# Designing a minibinder for a PqqD family protein

The target is a PqqD family protein from Azospirillum.

Target sequence: MVEDRMETLTPLPHSTLLIRSDDILAAELDGETVLLKIERGAYFGLDDIGGEVWRLLETPLAAGDLYGALSGRYDADAATIESDLAPVLVEMMGEGLIRVAA

Starting minibinder: SRSRLYFEMRFSLDPELLLRSSSPEERLDEMEYELEMLREQPGEVEVYSAADGRIYEVPPERVRRILEALIPALEERLR

The predicted pose of the binder on its target:
């Protein structure tokens, strides 16, 4: 069942400590954040929210705190932020752009 | 969604570069080589997007600007 597969991709616990991966280079281009996985030679572009996530994860940050920081910045409730951001975090983790710190 | 503009861009005039790991110094050399080759190729650049598994054509100007933004950042990291 598709739902069984989704269980292995469940949202991160709010206590999960996230951080940028190593060997990622970043630059700003026209209001976008552009990333390079140096070792692999893969480039990624992040829109406004993805760029904010990237900036907040310069140091380790728990997922719950990440949602709270974005909730304040974008004047949206944290549950809505979590719902919108969870797929982005999963994709960024899958591409090795961010990781679990501990 | 439109707010999630992320894609993996892989391009090279040498496909072997897409399959290897590179040191930061090697990556810089490769980026400078790619930028020079883009100046001589006016056509679209194919970019593979890991997010949806599709290949997109991207203007060489956008790829050039990406390389021009990231090369100085890599140089600074190597300093």
């Amino acid at each position: 069942m598709v739902e069984d597969r989704m269980e292995t991709l469940t949202p991160l616990p709010h206590s999960t400590l996230l951080i940028r991966s190593d060997d990622i280079l970043a630059a700003e281009l026209d209001g976008e954040t552009v990333l390079l996985k140096i070792e692999r030679g893969a480039y990624f572009g992040l829109d406004d929210i993805g760029g904010e996530v990237w900036r907040l994860l310069e140091t380790p940050l728990a997922a719950g705190d990440l949602y709270g920081a974005l909730s304040g910045r974008y004047d949206a409730d944290a549950a809505t932020i979590e719902s919108d951001l969870a797929p982005v975090l999963v994709e960024m983790m899958g591409e090795g752009l961010i990781r679990v710190a501990a | 969604s439109r707010s999630r503009l992320y894609f993996e861009m892989r391009f090279s005039l040498d496909p072997e570069l897409l399959l290897r790991s590179s040191s930061p110094e090697e990556r810089l050399d490769e980026m400078e080589y790619e930028l020079e080759m883009l100046r001589e190729q006016p056509g679209e650049v194919e970019v593979y997007s890991a997010a949806d598994g599709r290949i997109y054509e991207v203007p060489p100007e956008r790829v050039r600007r990406i390389l021009e933004a990231l090369i100085p950042a890599l140089e600074e990291r190597l300093r």

All structures and binding outcomes here come from prediction, and none has been measured.

## F7L/M9W/R77A

What happens when two residues in the binder's first strand change and R77, in its third helix, shrinks to alanine?

Prediction: Affinity is about the same, so the starting design remains the baseline. Binder L7, like F7, only grazes the target. W9 loses the backbone hydrogen bond that M9 makes with target Y43, and A77 gives up contact with target I24 and I38. The contacts do not explain why these losses are tolerated.

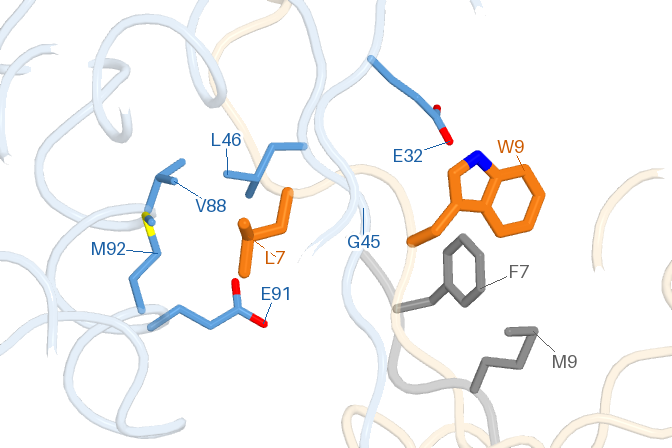
F7L and M9W near target G45 and L46, with the old binder laid onto the new pose, old side chains gray, new ones orange and target residues blue. Only one of the repeated predictions is pictured each time, with dashes for its possible hydrogen bonds; a bond that most other predictions lack is treated as absent in the text.

## L5K/R27H/L70M

How does the binder respond to replacements in its opening loop, second helix and third helix?

Prediction: This mutant is a much poorer predicted binder. Binder R27 hydrogen-bonds to the backbone of target I38 and E39, whereas the shorter H27 only rests against target G41. The pose shifts, and binder S22 loses its backbone bond to target E39. M70 touches more of the target's strands than leucine does, and K5 stays peripheral, so the lost arginine is a plausible cause.

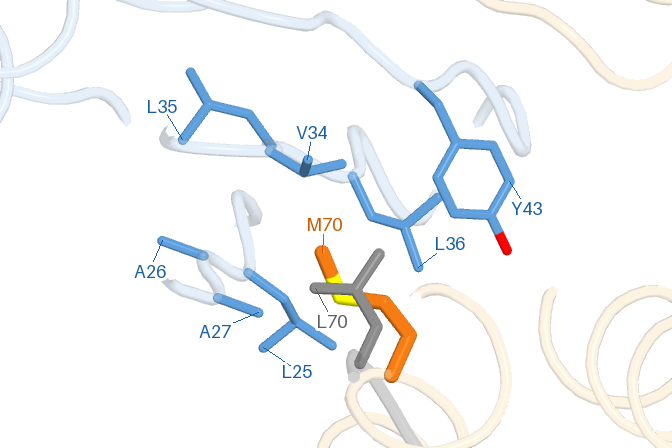
L70M among target L25, A27, V34, L36 and Y43.

## S21A/R62Y

Do an alanine in a binder loop and a tyrosine in the third helix make a difference?

Prediction: Binding is essentially unchanged, and the baseline stays. Binder A21 sits more closely against target E39 than serine does, while Y62 forfeits the salt bridge to target E32. Either that bridge contributes little or the two effects cancel.

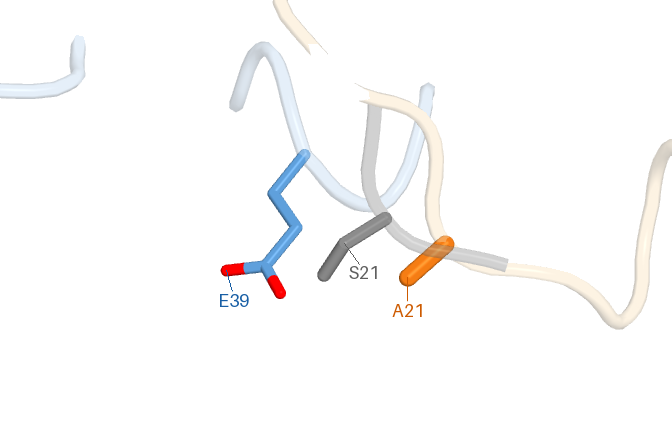
S21A beside target E39.

## Y6M/F11P/L70F

What if the binder trades aromatic rings at 6 and 11 for one at 70?

Prediction: The mutant is level with the baseline and is not kept. Binder M6 still lies against target F44, E91 and E95, but lacks tyrosine's contact with L46 and backbone bond to G45. P11 leaves target Y43, while F70 extends leucine's reach to target V34, L35 and L36. Gains there may offset losses along the strand.

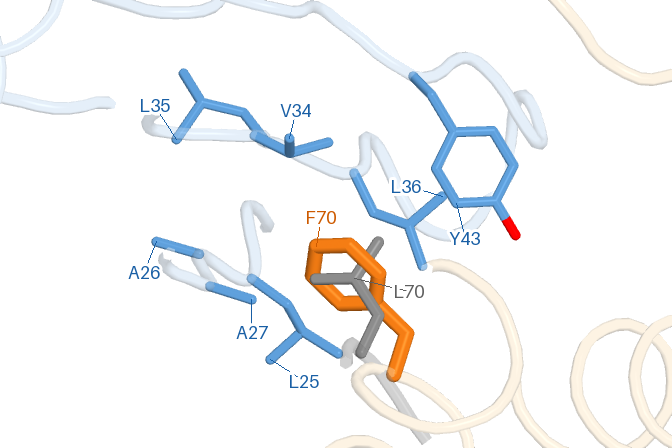
L70F with target L25, V34, L35, L36 and Y43.

## R10N/R27K

How does the binder fare when two arginines become asparagine and lysine?

Prediction: The pair is expected to reduce affinity. Binder N10 removes a like-charge encounter with target R40, but also the contact itself. K27 stays positive yet lies against target L36, without the bonds to the I38 and E39 backbone, and binder S22 and P24 lose their hold on that stretch. Arginine's branched hydrogen-bonding tip may matter more at 27 than its charge.

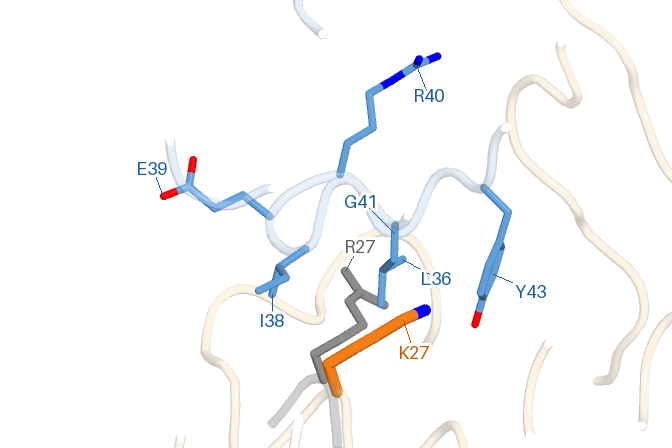
R27K near target L36, I38, E39 and G41.

## L70F/R77Y

What do two aromatic replacements in the binder's third helix achieve?

Prediction: Affinity hardly moves, and the baseline is retained. Binder F70 again spreads across the target's hydrophobic strand residues. Y77 exchanges arginine's bond to the target I24 backbone for one to D23, and leans on L25 and I38. A wider footprint need not mean tighter predicted binding.

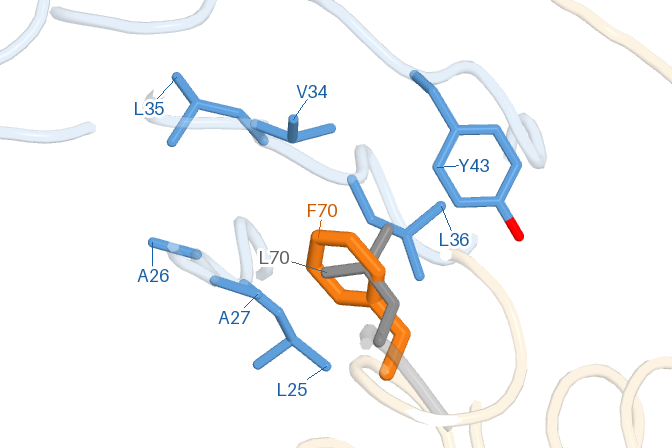
L70F against target L25, A27, V34, L36 and Y43.

## E8Y/L70R

What follows when the binder loses a charge at strand position 8 and gains one at helix position 70?

Prediction: These replacements are predicted to weaken binding sharply. No reliable pose emerges, so only the old contacts can guide us. Binder E8 forms a salt bridge with target R40, which tyrosine cannot. L70 sits among target L25, A26, A27 and Y43, where burying a charge would probably be costly.

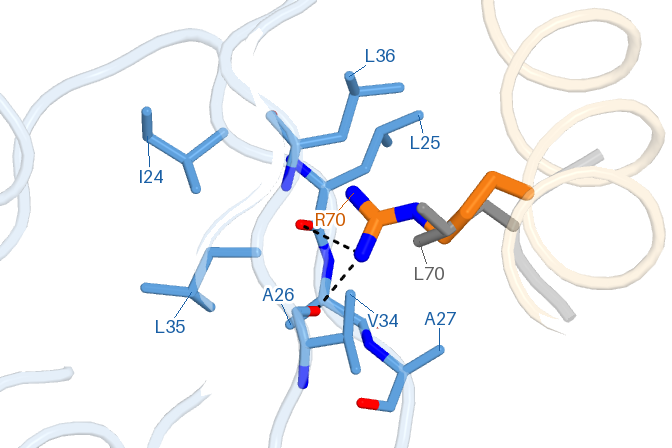
L70R with target L25, A26, A27, V34 and L36.

## F7E/R27I/A69Y

How does the binder take an acid in its first strand, isoleucine in its second helix and tyrosine in its third?

Prediction: Predicted affinity is far lower. The binder cannot be placed with confidence. In the baseline, its F7 and A69 only skim the target, while R27 bonds to the backbone of target I38 and E39. An isoleucine side chain cannot make those bonds, although the new charge or the bulky tyrosine could also be responsible.

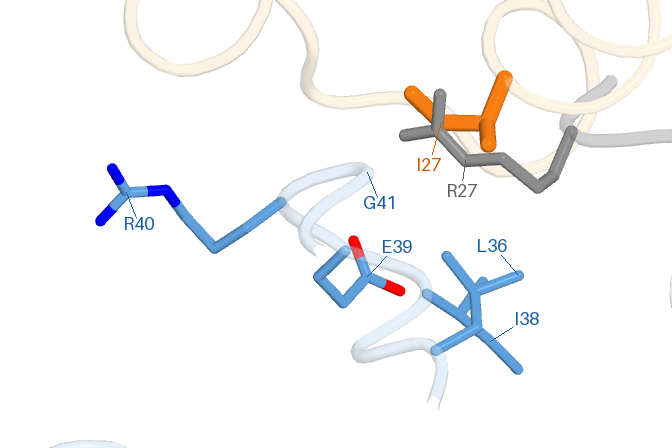
R27I with target I38, E39, R40 and G41.

## S21E/R65N

What is the effect of adding a glutamate to a binder loop and removing an arginine from the third helix?

Prediction: The mutant is a better predicted binder and becomes the baseline. Binder E21 settles against target E39 despite their like charges. N65 still touches target L29 but loses arginine's salt bridge with D30. These contacts do not readily explain the gain, and neither replacement can take the credit alone.

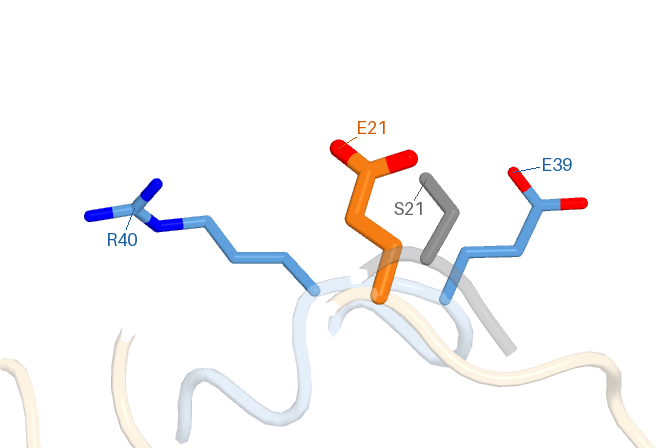
S21E beside target E39 and R40.

## F11L/A73L

What do leucines bring to binder loop position 11 and helix position 73?

Prediction: Together they are expected to enhance affinity, and both join the baseline. Binder F11 has no stable contact in the preceding model, whereas L11 rests on target Y43. L73 reaches target L25, which alanine only brushes there. Both plausibly cover more hydrophobic surface, and binder E21 now also meets target R40.

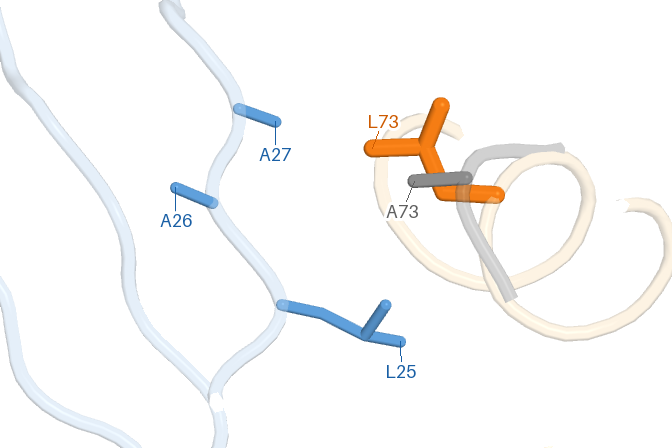
A73L next to target L25, A26 and A27.

## S3E/E21S/R62Y

What if the binder gains a glutamate at 3, returns to serine at 21 and takes tyrosine at 62?

Prediction: The combination is expected to hurt, and the baseline stands. Binder S21 gives up glutamate's close contact with target E39 and R40, and Y62 loses the salt bridge to target E32. E3 brings a negative charge near target D47. Since R62Y was tolerated alongside S21A, the other two replacements are likelier causes.

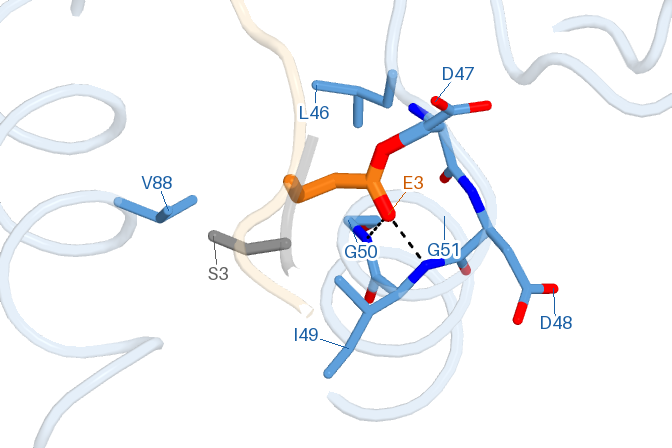
S3E near target L46, D47 and I49, with the old binder laid onto the new pose.

## S3N/F7Y/M9Y

How do an asparagine in the binder's opening loop and two tyrosines in its first strand affect it?

Prediction: Predicted affinity is much lower. Binder N3 gains contact with target I49 and V88, but Y7 and Y9 lose the backbone hydrogen bonds to target G45 and Y43. Those bonds pair the binder's strand with the target's, so disrupted pairing probably outweighs the new contact.

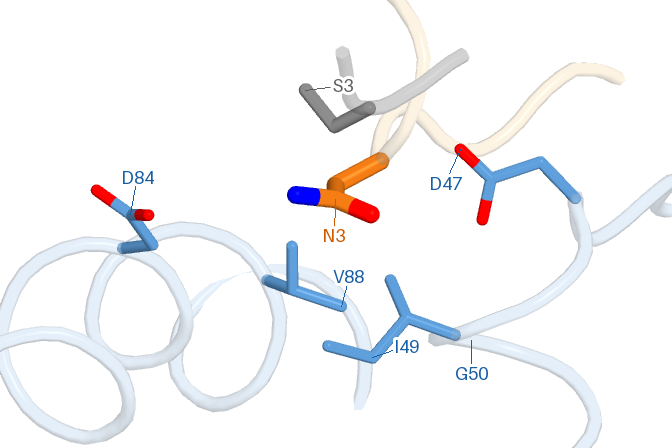
S3N near target D47, I49 and V88, with the old binder laid onto the new pose.

## L5R/A50F

What comes of placing arginine and phenylalanine in two separate binder loops?

Prediction: This mutant is a poorer predicted binder. Binder R5 gains a backbone bond to target D47 and touches V88, while F50 just skims target R40. Binder E8 also comes close to the like-charged target E95. That repulsion may contribute, but the contacts give no clear explanation.

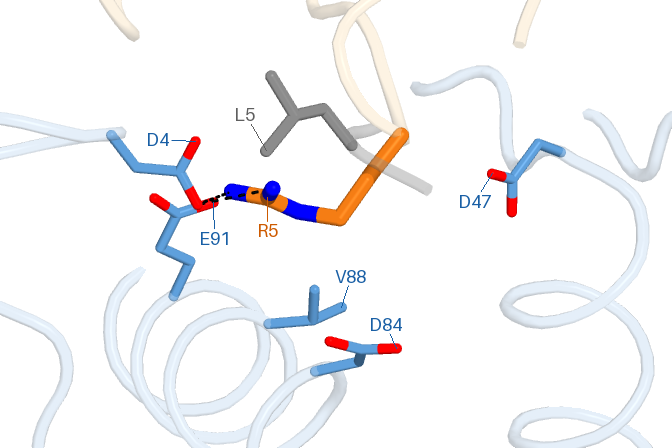
L5R among target D47, D84, V88 and E91.

## F7Y/N65R

What happens with tyrosine at binder strand position 7 and arginine restored at helix position 65?

Prediction: The pair is predicted to weaken binding. Binder Y7 hydrogen-bonds to target E32 and lies against F44 and G45, but the backbone bond to G45 disappears. R65 regains its salt bridge with target D30. The new side-chain bonds apparently fail to compensate for poorer strand pairing, though R65 could itself be unfavorable.

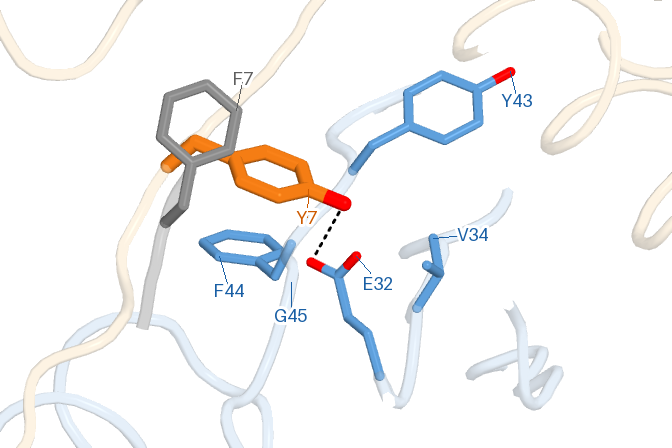
F7Y near target E32, F44 and G45.

## S3N/M9Y/N65R

How do these three previously seen replacements behave while the binder keeps F7?

Prediction: They are expected to reduce affinity. Binder Y9 keeps its backbone bond to target Y43 this time, yet F7 loses its bond to target G45. N3 only grazes target D47. Salt bridges from binder R65 to target D30 and binder E8 to target R40 do not rescue the mutant, again suggesting that strand pairing matters more.

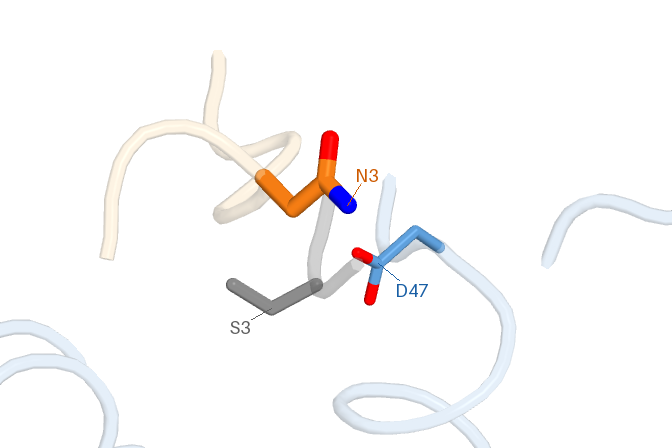
S3N near target D47, with the old binder laid onto the new pose.

## A51V/R77M

What do hydrophobic replacements at binder loop position 51 and helix position 77 do?

Prediction: Predicted affinity is lower. Binder M77 preserves contact with target I38 but loses the salt bridge R77 makes with D23 in this baseline. V51 only brushes target E91, and binder E8 nears target E95. Alanine and tyrosine were tolerated at 77 in earlier mutants, so the lost bridge is an uncertain explanation.

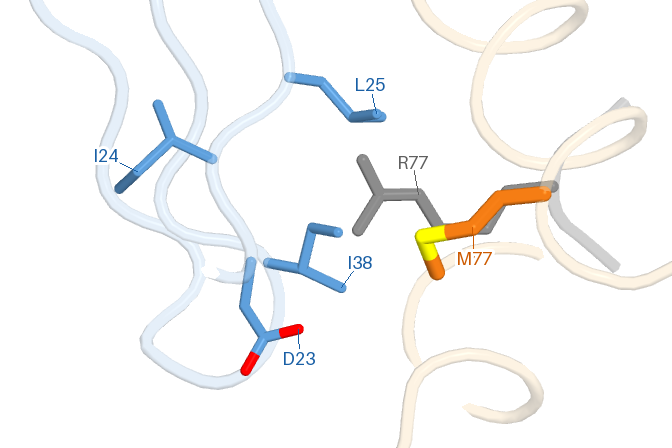
R77M beside target D23, L25 and I38.

## L5I/R27K/L70Y

How does the binder handle isoleucine in its opening loop, lysine in its second helix and tyrosine in its third?

Prediction: The set is expected to hurt greatly. The pose is too uncertain to read. Binder L5 is marginal to the baseline interface, but R27 holds the backbone of target I38 and E39, and L70 meets target L25 and Y43. K27 has already featured in a decline, and since phenylalanine was tolerated at 70, burying tyrosine's hydroxyl may add a penalty.

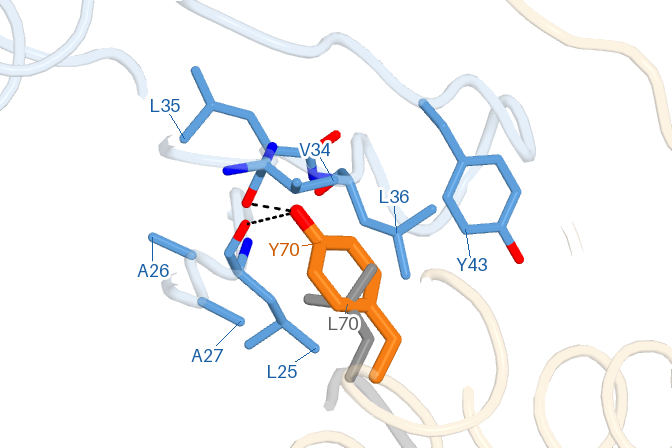
L70Y with target L25, V34, L36 and Y43.

## L5N/Y6Q

What if two polar amides stand where the binder's opening loop enters its first strand?

Prediction: The change is predicted to weaken binding. Binder Q6 loses tyrosine's contact with target L46, N5 scarcely reaches target D47, and binder F7 loses its backbone bond to target G45. A hydrophobic side chain at 6 may help hold the strand in place.

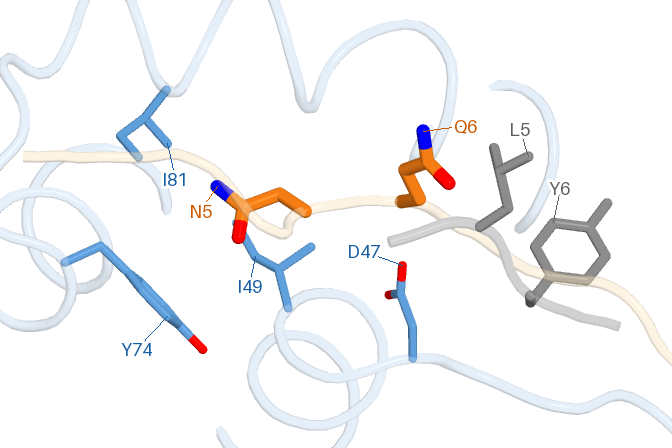
L5N and Y6Q near target D47 and I49, with the old binder laid onto the new pose.

## S3N/L5R/Y6M

How does that same end of the binder fare with asparagine, arginine and methionine?

Prediction: This mutant is a better predicted binder and becomes the baseline. Binder R5 forms salt bridges with target D47 and D84, bonds to the D47 backbone and lies along I49 and V88. M6 nestles among target F44, L46, E91 and M92, while N3 makes no lasting contact. Each replacement appeared earlier in a mutant that brought no gain, so context seems important: the flexible methionine may let R5 reach the acidic residues.

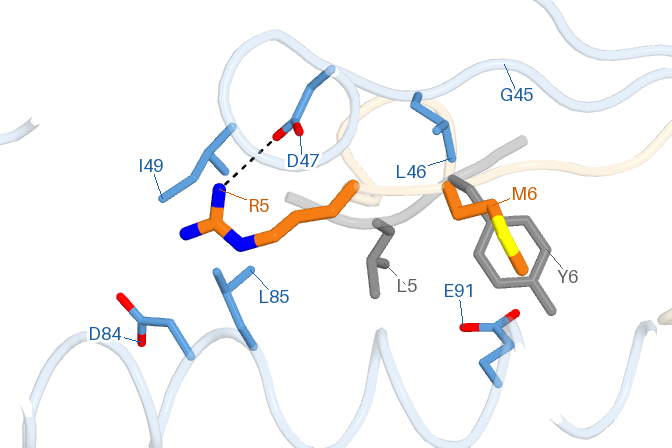
L5R and Y6M among target L46, D47, I49, D84 and E91.

## The overall best design

The best design carries S3N/L5R/Y6M/F11L/S21E/R65N/A73L. It is a far better predicted binder than the starting design, and its interface is modelled with confidence.

Final sequence: SRNRRMFEMRLSLDPELLLRESSPEERLDEMEYELEMLREQPGEVEVYSAADGRIYEVPPERVRNILEALIPLLEERLR

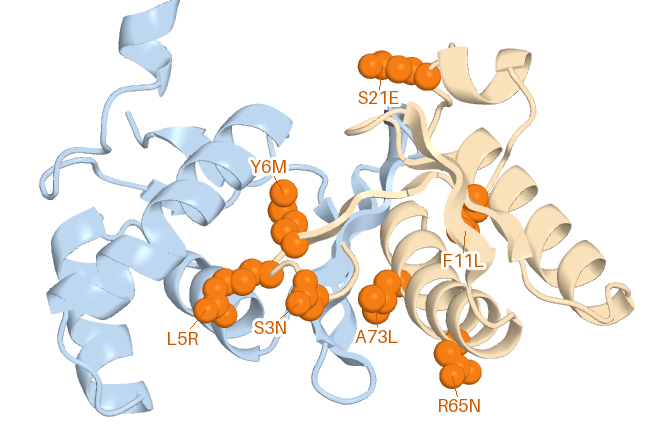
The whole final complex, with the target pale blue, the binder pale orange and side chains that differ from the start as orange spheres.

## What this target wants from a binder

The predictions favor a binder strand paired with the target's, with F7 and M9 bonding to the backbone of target G45 and Y43. Just before them, the favored combination is arginine at 5, facing target D47 and D84, and a hydrophobic methionine at 6, against target F44, L46 and M92.

They also favor arginine at binder position 27, which joins S22 in holding the backbone around target I38 and E39. Every mutant that replaces it has lower predicted affinity, though each carries other replacements too. Nonpolar side chains at binder 11, 66, 70, 73 and 74 suit the surface formed by target L25, V34, L36, I38 and Y43, with leucine or phenylalanine acceptable at 70. Binder E21 and N65 are favored as a pair, for reasons that remain unclear.

The predictions argue against charged or polar groups at binder 70, amides at 5 and 6 together, and tyrosine at 7 or 9 in the combinations tried. An extra side-chain salt bridge is not expected to be worth a lost backbone bond along the strand.